# Side-chain replacements in a minibinder against endoribonuclease YbeY

The starting design is a mostly helical, 76-residue minibinder that rests its first helix against YbeY from Rhodospirillales and pairs a short C-terminal strand with a target strand. Nothing was assayed: all structures and effects on binding are computed predictions.

Target: MTTTIEIDVRMDCPAWIEALPDAEARCGRLAATALEAVELPDGVVELSIVLADDAIVQDLNRNWRGKNQPTNVLSFAALDDEDAPLVPGAPLMLGDVILAYETTAAEAKEQGKPFADHFSHLVVHGVLHLLGFDHEDEDEAVEMEALESTLMAALGIPDPYGEEDEGP

Starting design: QEFSFRLPRRFGFFILVALFAIAIKKAKSPEEREKYKKEQRSFLRPYLKRYPAALEYFKSIDEFFDFLAKRIKVKN

Predicted starting complex, target first:
């Protein structure tokens, strides 16, 4: 009885490579950490992470969510109903996470966070969406944020939802 | 490339299914819709080699893509 996790990372722009040379390896570790938060079925489980830009993320956000603006991360989640598997005998395809470089970088700067720390939080956040976590109501938001804080702590990253009085 | 997005090799499988669903939905004629379906089959066929049992389960590749598109949820 085993679960095999396959994580595909796609990166093709110099900005991501320059900002985070180890981004591919880091994505693998981040996704694996987030996946430990839930029980996964035996067999192959897969997902992808796409390191992209504001232009394509804004286009996707407009067409799928009706919001014509960039955002930091989008998750294309395939697993919404655990009682209705997509395809018998196939790998469990969780979906895709796509990040926007410019928005991610601007947010890290505005929040005074290391780029790698903010990036890591967004990747974990995106993967949790693939696993069915959400924040559409307050109870869901509290649960998801608590889990993110726990996972960030396990990664040695400051709590993204921590108190603001911990400034200089 | 004829649509507004990059080559398929730069995106994940579900993002590509989503992009083609947009193009097919916005097609201006039955001929344009069929053109996009043919492009989808061609672009996404390499991704399907990991799922040969899936193709045997559905009556056609187009039916499989329709099934996936209807199940995708996009979250922020």
């Amino acid at each position: 009885m085993t679960t095999t996790i396959e994580i595909d990372v796609r990166m093709d722009c110099p900005a991501w490579i320059e900002a985070l040379p180890d981004a591919e390896a880091r994505c693998g570790r981040l996704a694996a950490t987030a996946l430990e938060a839930v029980e996964l079925p035996d067999g192959v489980v897969e997902l992808s992470i796409v390191l992209a830009d504001d232009a394509i993320v804004q286009d996707l956000n407009r067409n799928w969510r009706g919001k014509n603006q960039p955002t930091n991360v989008l998750s294309f989640a395939a697993l919404d109903d655990e009682d209705a598997p997509l395809v018998p005998g196939a790998p469990l395809m969780l979906g895709d996470v796509i990040l926007a470089y410019e928005t991610t970088a601007a947010e890290a700067k505005e929040q005074g966070k290391p780029f790698a720390d903010h990036f890591s939080h967004l990747v974990v956040h995106g993967v949790l969406h693939l696993l069915g976590f959400d924040h559409e109501d307050e109870d869901e938001a509290v649960e998801m944020e608590a889990l993110e804080s726990t996972l960030m702590a396990a990664l040695g990253i400051p709590d993204p939802y921590g108190e603001e009085d911990e400034g200089p | 490339q004829e649509f507004s997005f990059r080559l398929p090799r730069r995106f994940g499988f579900f993002i590509l299914v989503a992009l083609f669903a947009i193009a097919i939905k916005k097609a201006k004629s039955p001929e344009e819709r069929e053109k996009y379906k043919k492009e989808q089959r061609s672009f996404l066929r390499p991704y399907l080699k990991r799922y040969p049992a899936a193709l045997e389960y559905f009556k056609s590749i187009d039916e499989f893509f329709d099934f996936l598109a209807k199940r995708i949820k996009v979250k922020n």

On the first helix, F13, F14 and I15 hydrogen-bond through their backbones to target D96, while A18 and I22 meet target W64. Binder K73 and K75 pair with target A77 and S75, and the terminal N76 reaches target H125, H129 and H135. Each variant is compared with the incumbent, the best design so far.

## 1. Position 76

Replacing N with Y at position 76 is predicted to be tolerated, and the incumbent stays. Tyrosine trades a hydrogen bond to target T71 for packing against target H135. The backbone bonds to the target histidines persist, which may explain the tolerance.

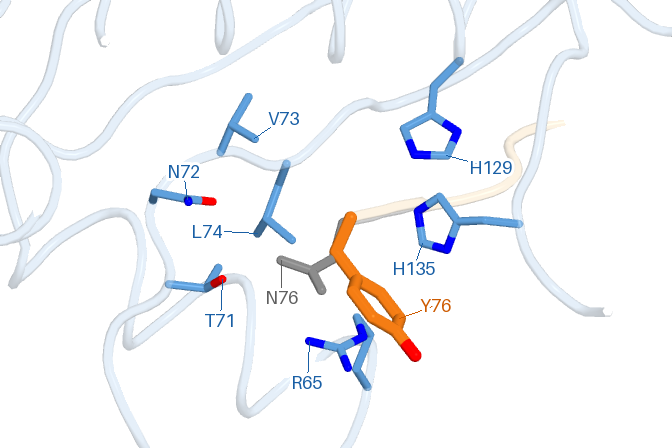
N to Y at position 76 near target R65, T71 and H135, with the old side chain gray, the new one orange and target residues blue. Dashes in these pictures mark polar contacts in a single prediction; a bond that most other predictions lack is treated as absent in the text.

## 2. Positions 12, 50 and 75

G to H at position 12, R to K at 50 and K to Y at 75 together rank level with the incumbent and are dropped. H12 adds packing against target R10 and V50, and Y75 against target A77. Salt bridges to target E6, E46 and D134 disappear, so gains and losses may cancel.

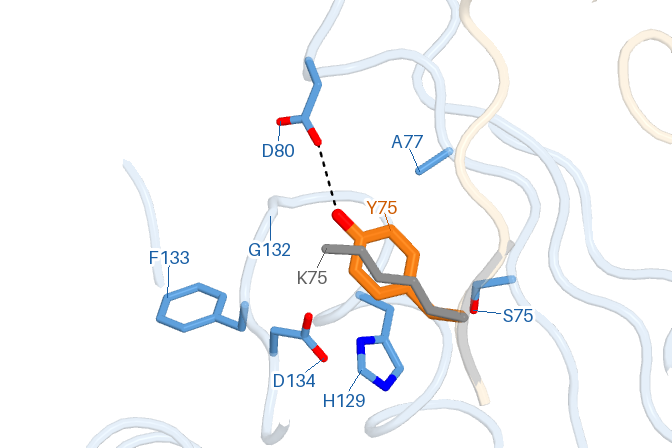
K to Y at position 75, beside target S75, A77, H129 and D134.

## 3. Positions 14, 57 and 64

Combining F to I at position 14, Y to W at 57 and F to H at 64 is predicted to be neutral, and none is kept. I14 touches target F76 instead of M93, W57 reaches target P85, V87 and P88, and H64 makes no lasting contact.

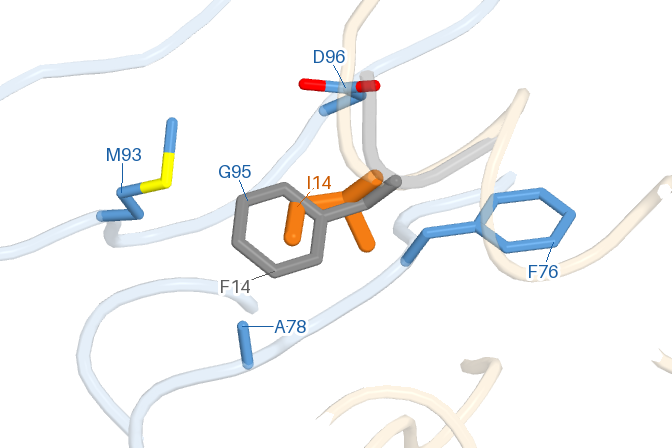
F to I at position 14, among target F76, A78, M93 and D96.

## 4. Positions 10, 15 and 22

R to K at position 10, I to R at 15 and I to F at 22 bring a large predicted loss. The variant cannot be placed reliably on the target. I15 had occupied a nonpolar patch formed by target L60, F76 and I98, so a buried charge is a plausible cause, although no replacement is isolated.

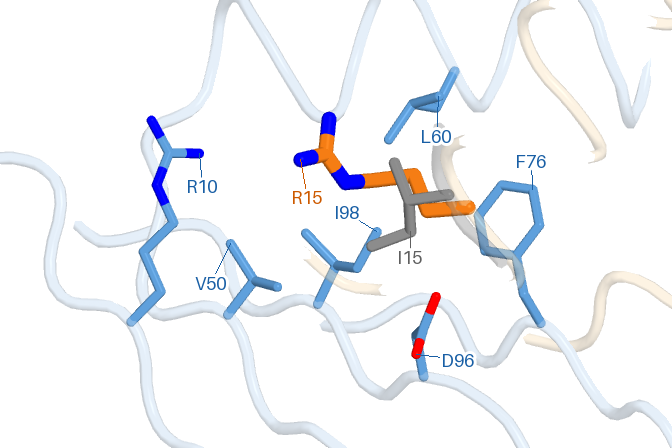
I to R at position 15, with target L60, F76, D96 and I98.

## 5. Position 72

I to L at position 72 is predicted to improve binding and enters the incumbent. Both isomers lie against target W64 and F76 from the loop preceding the binder's strand, and binder N76 gains a hydrogen bond to target N72. Leucine's branching may fit the aromatic pair better, though the contacts do not establish this.

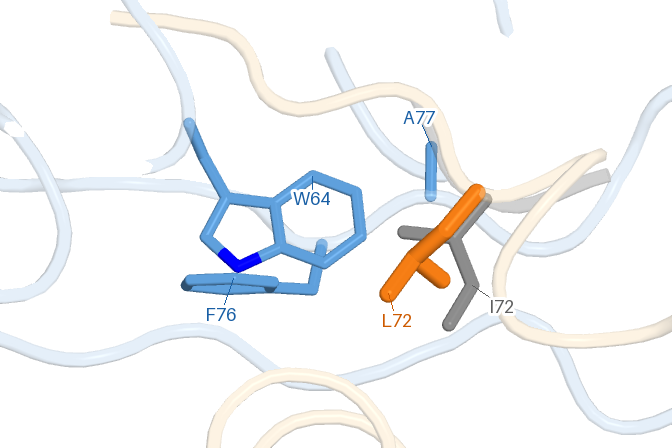
I to L at position 72, beside target W64 and F76.

## 6. Position 14

With F to H at position 14, the design ranks worse. Histidine keeps the packing against target A78, M93 and G95 and adds a hydrogen bond to target D96, while binder F11 loses target I98. The new bond may not repay burying a polar ring in this background.

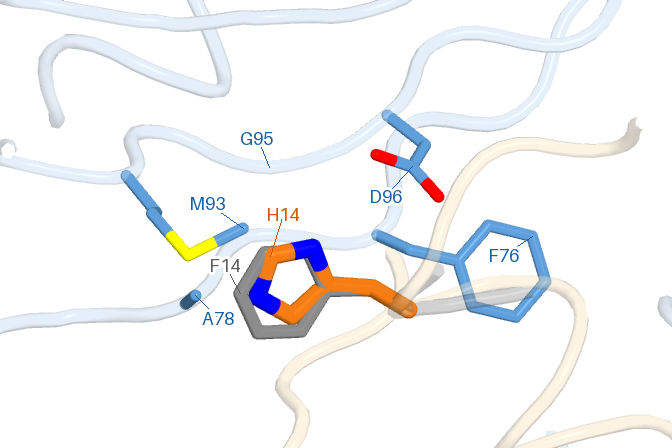
F to H at position 14, among target A78, M93, G95 and D96.

## 7. Position 54

A to I at position 54 gives a predicted gain and is carried forward. Alanine in the third helix has no stable partner, whereas isoleucine reaches target V87. Binder Y47 and Y51 also pick up target M93 and A90, suggesting that the added nonpolar bulk seats this region against the target loop.

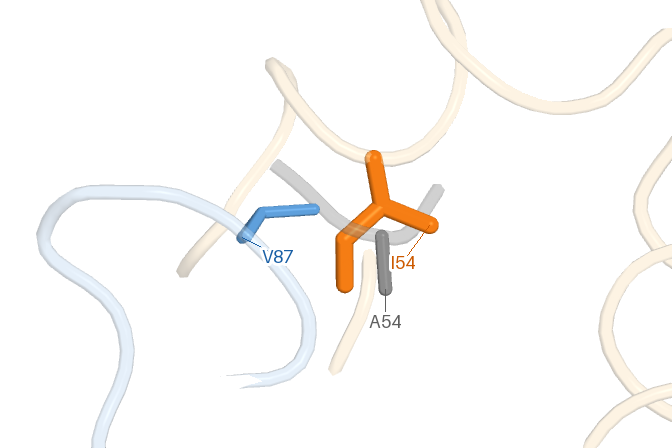
A to I at position 54, next to target V87.

## 8. Positions 18, 71 and 76

A to L at position 18, R to H at 71 and N to S at 76 are together predicted to be severely damaging. L18 still meets target W64 and F76 but may crowd them, since binder L19 and K26 lose target L60 and N63. H71 gives up a salt bridge to target D80 for contact with D81, and S76 loses target R65. The blame cannot be apportioned.

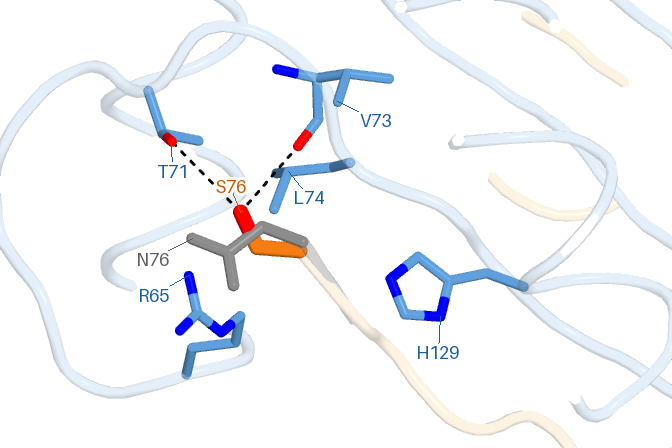
N to S at position 76, near target R65, T71 and V73.

## 9. Position 14

F to H at position 14, now in the incumbent carrying I54, ranks about the same and is not adopted. Histidine again adds a hydrogen bond to target D96. The contacts do not clearly explain the difference from variant 6, but in neither background does it surpass phenylalanine.

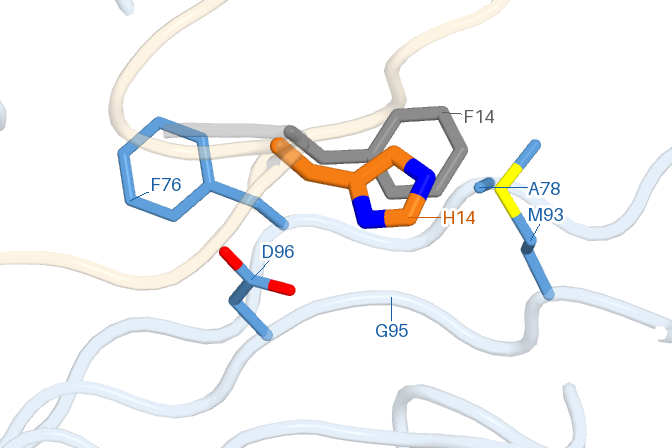
F to H at position 14, with target F76, A78, M93 and D96.

## 10. Position 3

Predicted binding is essentially unchanged by F to K at position 3, so the incumbent stands. Lysine abandons a contact with target P91, which suggests that this N-terminal loop position contributes little.

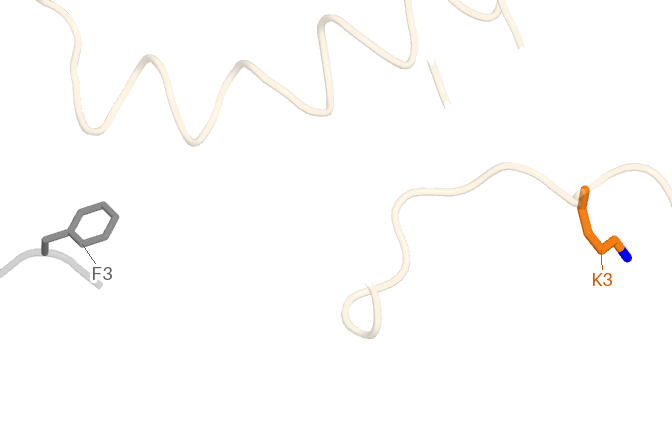
F to K at position 3, with the old binder overlaid on the new pose and no target residue near enough to draw.

## 11. Position 73

K to W at position 73 is predicted to impair binding. Tryptophan preserves the strand pairing and adds packing against target A77 and L79. However, binder F64 and F67 both lose target L86, so the bulky ring may gain local contact at the fourth helix's expense.

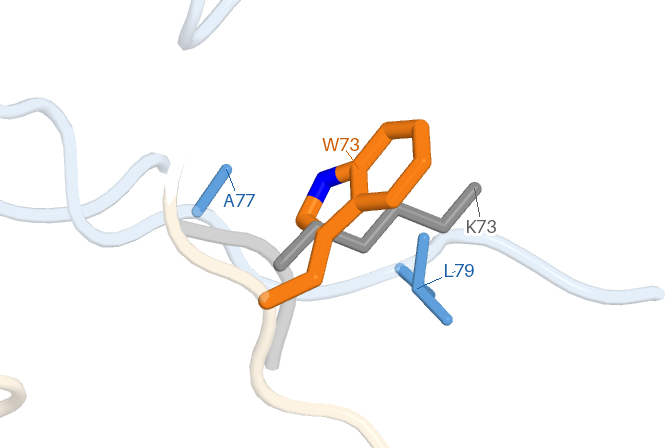
K to W at position 73, beside target A77 and L79.

## 12. Positions 21, 57 and 69

A to E at position 21, Y to L at 57 and A to V at 69 are jointly predicted to boost binding, and all enter the incumbent. L57 touches target L86 as well as V87, which tyrosine already reached. E21 keeps alanine's contact with target W64, and V69 only grazes that residue. A better nonpolar fit at 57 is plausible, but the gain belongs to the set.

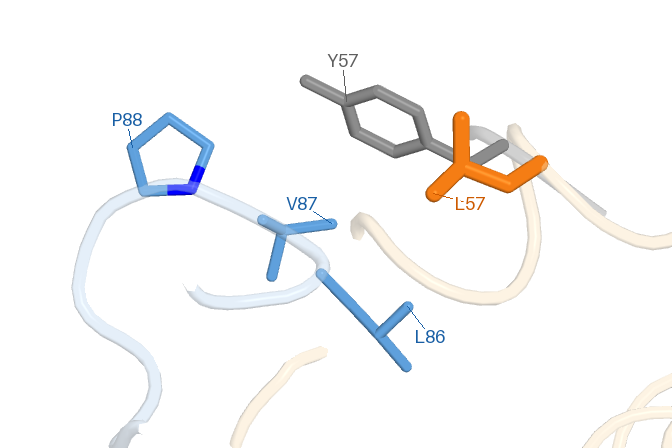
Y to L at position 57, against target L86, V87 and P88.

## 13. Position 12

G to S at position 12 is predicted to be tolerated but is not retained. Serine, just before the first helix, adds a hydrogen bond to target D96. That carboxylate already engages the binder's backbone, so another donor may add little.

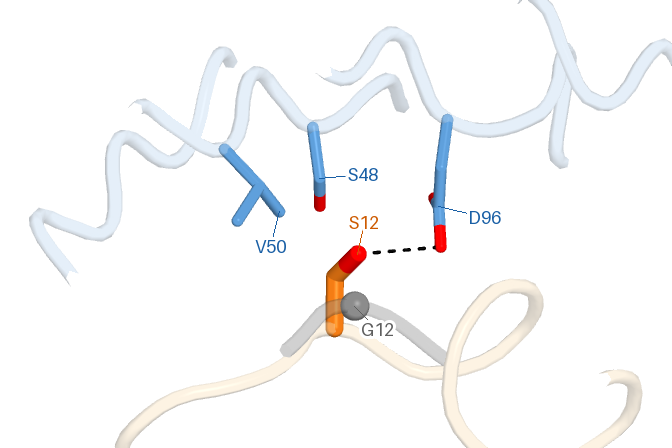
G to S at position 12, near target S48, V50 and D96.

## 14. Position 25

K to R at position 25 yields neither a predicted gain nor a loss, and lysine stays. Neither side chain engages the target steadily from this first-helix site, and the charge is conserved.

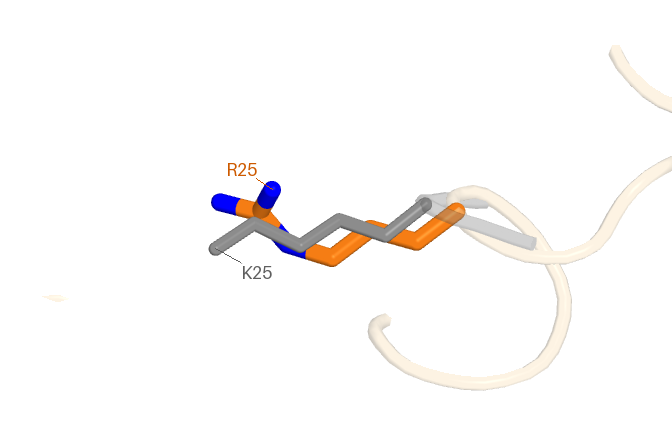
K to R at position 25, with no target residue near enough to draw.

## 15. Position 10

R to A at position 10 ranks alongside the incumbent, which remains. Alanine removes a salt bridge to target D12, suggesting that this loop-to-loop ion pair is dispensable, perhaps because water competes for both charges.

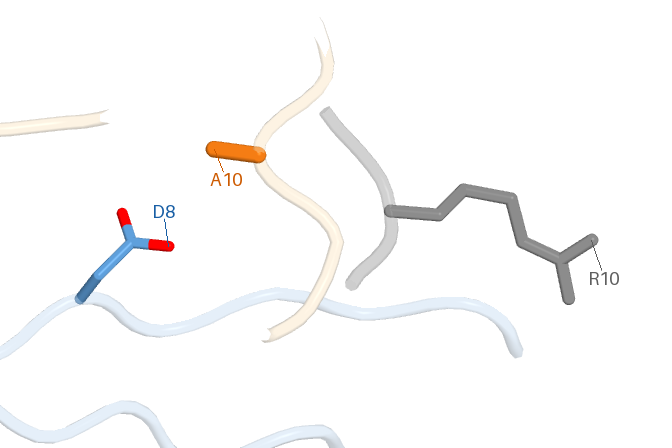
R to A at position 10 near target D8, with the old binder overlaid on the new pose.

## 16. Positions 13, 47 and 57

F to H at position 13, Y to W at 47 and L to Y at 57 are predicted to diminish binding sharply. H13 loses target M93, W47 reaches target E46 and P91 in addition to M93, Y57 loses target L86, and the binder shifts. Earlier incumbents carried Y57, so disruption around target M93 is a likely contributor, though unproven.

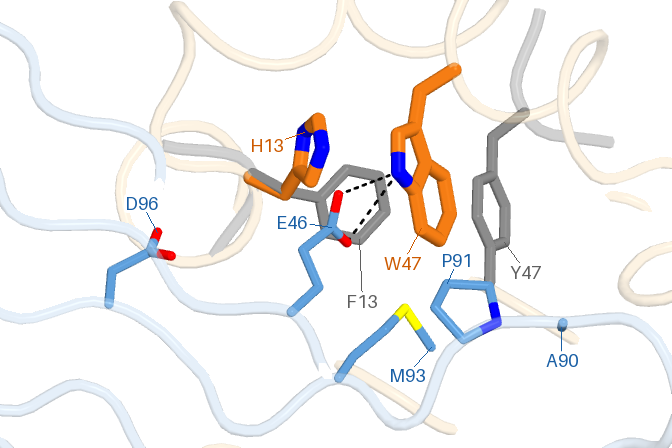
Y to W at position 47 and F to H at 13, around target E46, P91, M93 and D96.

## 17. Position 11

F to M at position 11 is predicted to make little difference and is not kept. The ring had rested on target I56 and I98, whereas methionine only brushes the surface, so this loop contact appears secondary.

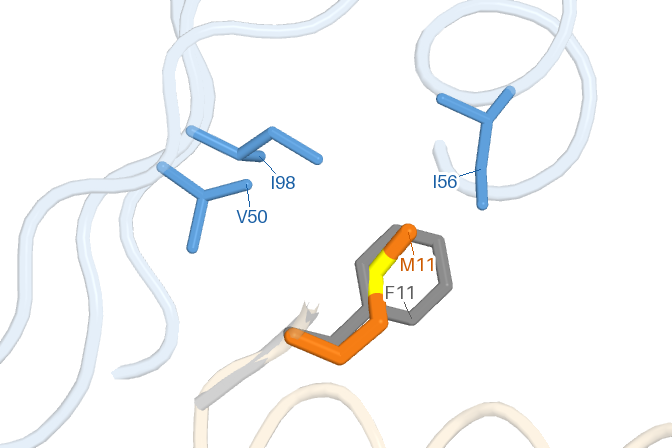
F to M at position 11, near target V50, I56 and I98.

## The final design and what the target favors

The best design is variant 12, which carries E21, I54, L57, V69 and L72. It ranks far better than the start, and its interface is predicted with confidence.

Final design: QEFSFRLPRRFGFFILVALFEIAIKKAKSPEEREKYKKEQRSFLRPYLKRYPAILELFKSIDEFFDFLVKRLKVKN

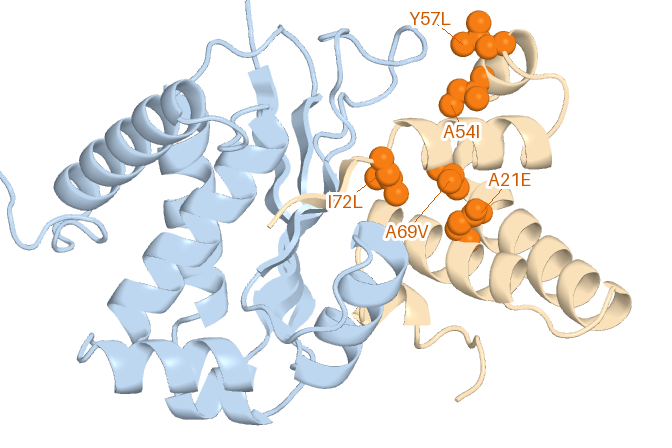
The final complex, with the target pale blue, the binder pale orange and side chains that differ from the start as orange spheres.

The predictions favor a first helix whose backbone meets target D96, with nonpolar side chains at binder positions 13 to 15 covering target M93, F76 and I98. They also favor leucine at 72 against target W64 and F76, isoleucine at 54 against target V87, and probably leucine at 57 against target L86 and V87. Binder positions 73 to 76 supply backbone pairing and bonds to the target histidines, with some side-chain freedom at 75 and 76.

Extra hydrogen bonds to target D96 bring no predicted gain, and tryptophan at binder position 73 is disfavored. Charge at 15, bulk at 18 and a polar ring at 13 are also worth avoiding, although that evidence comes only from combined replacements.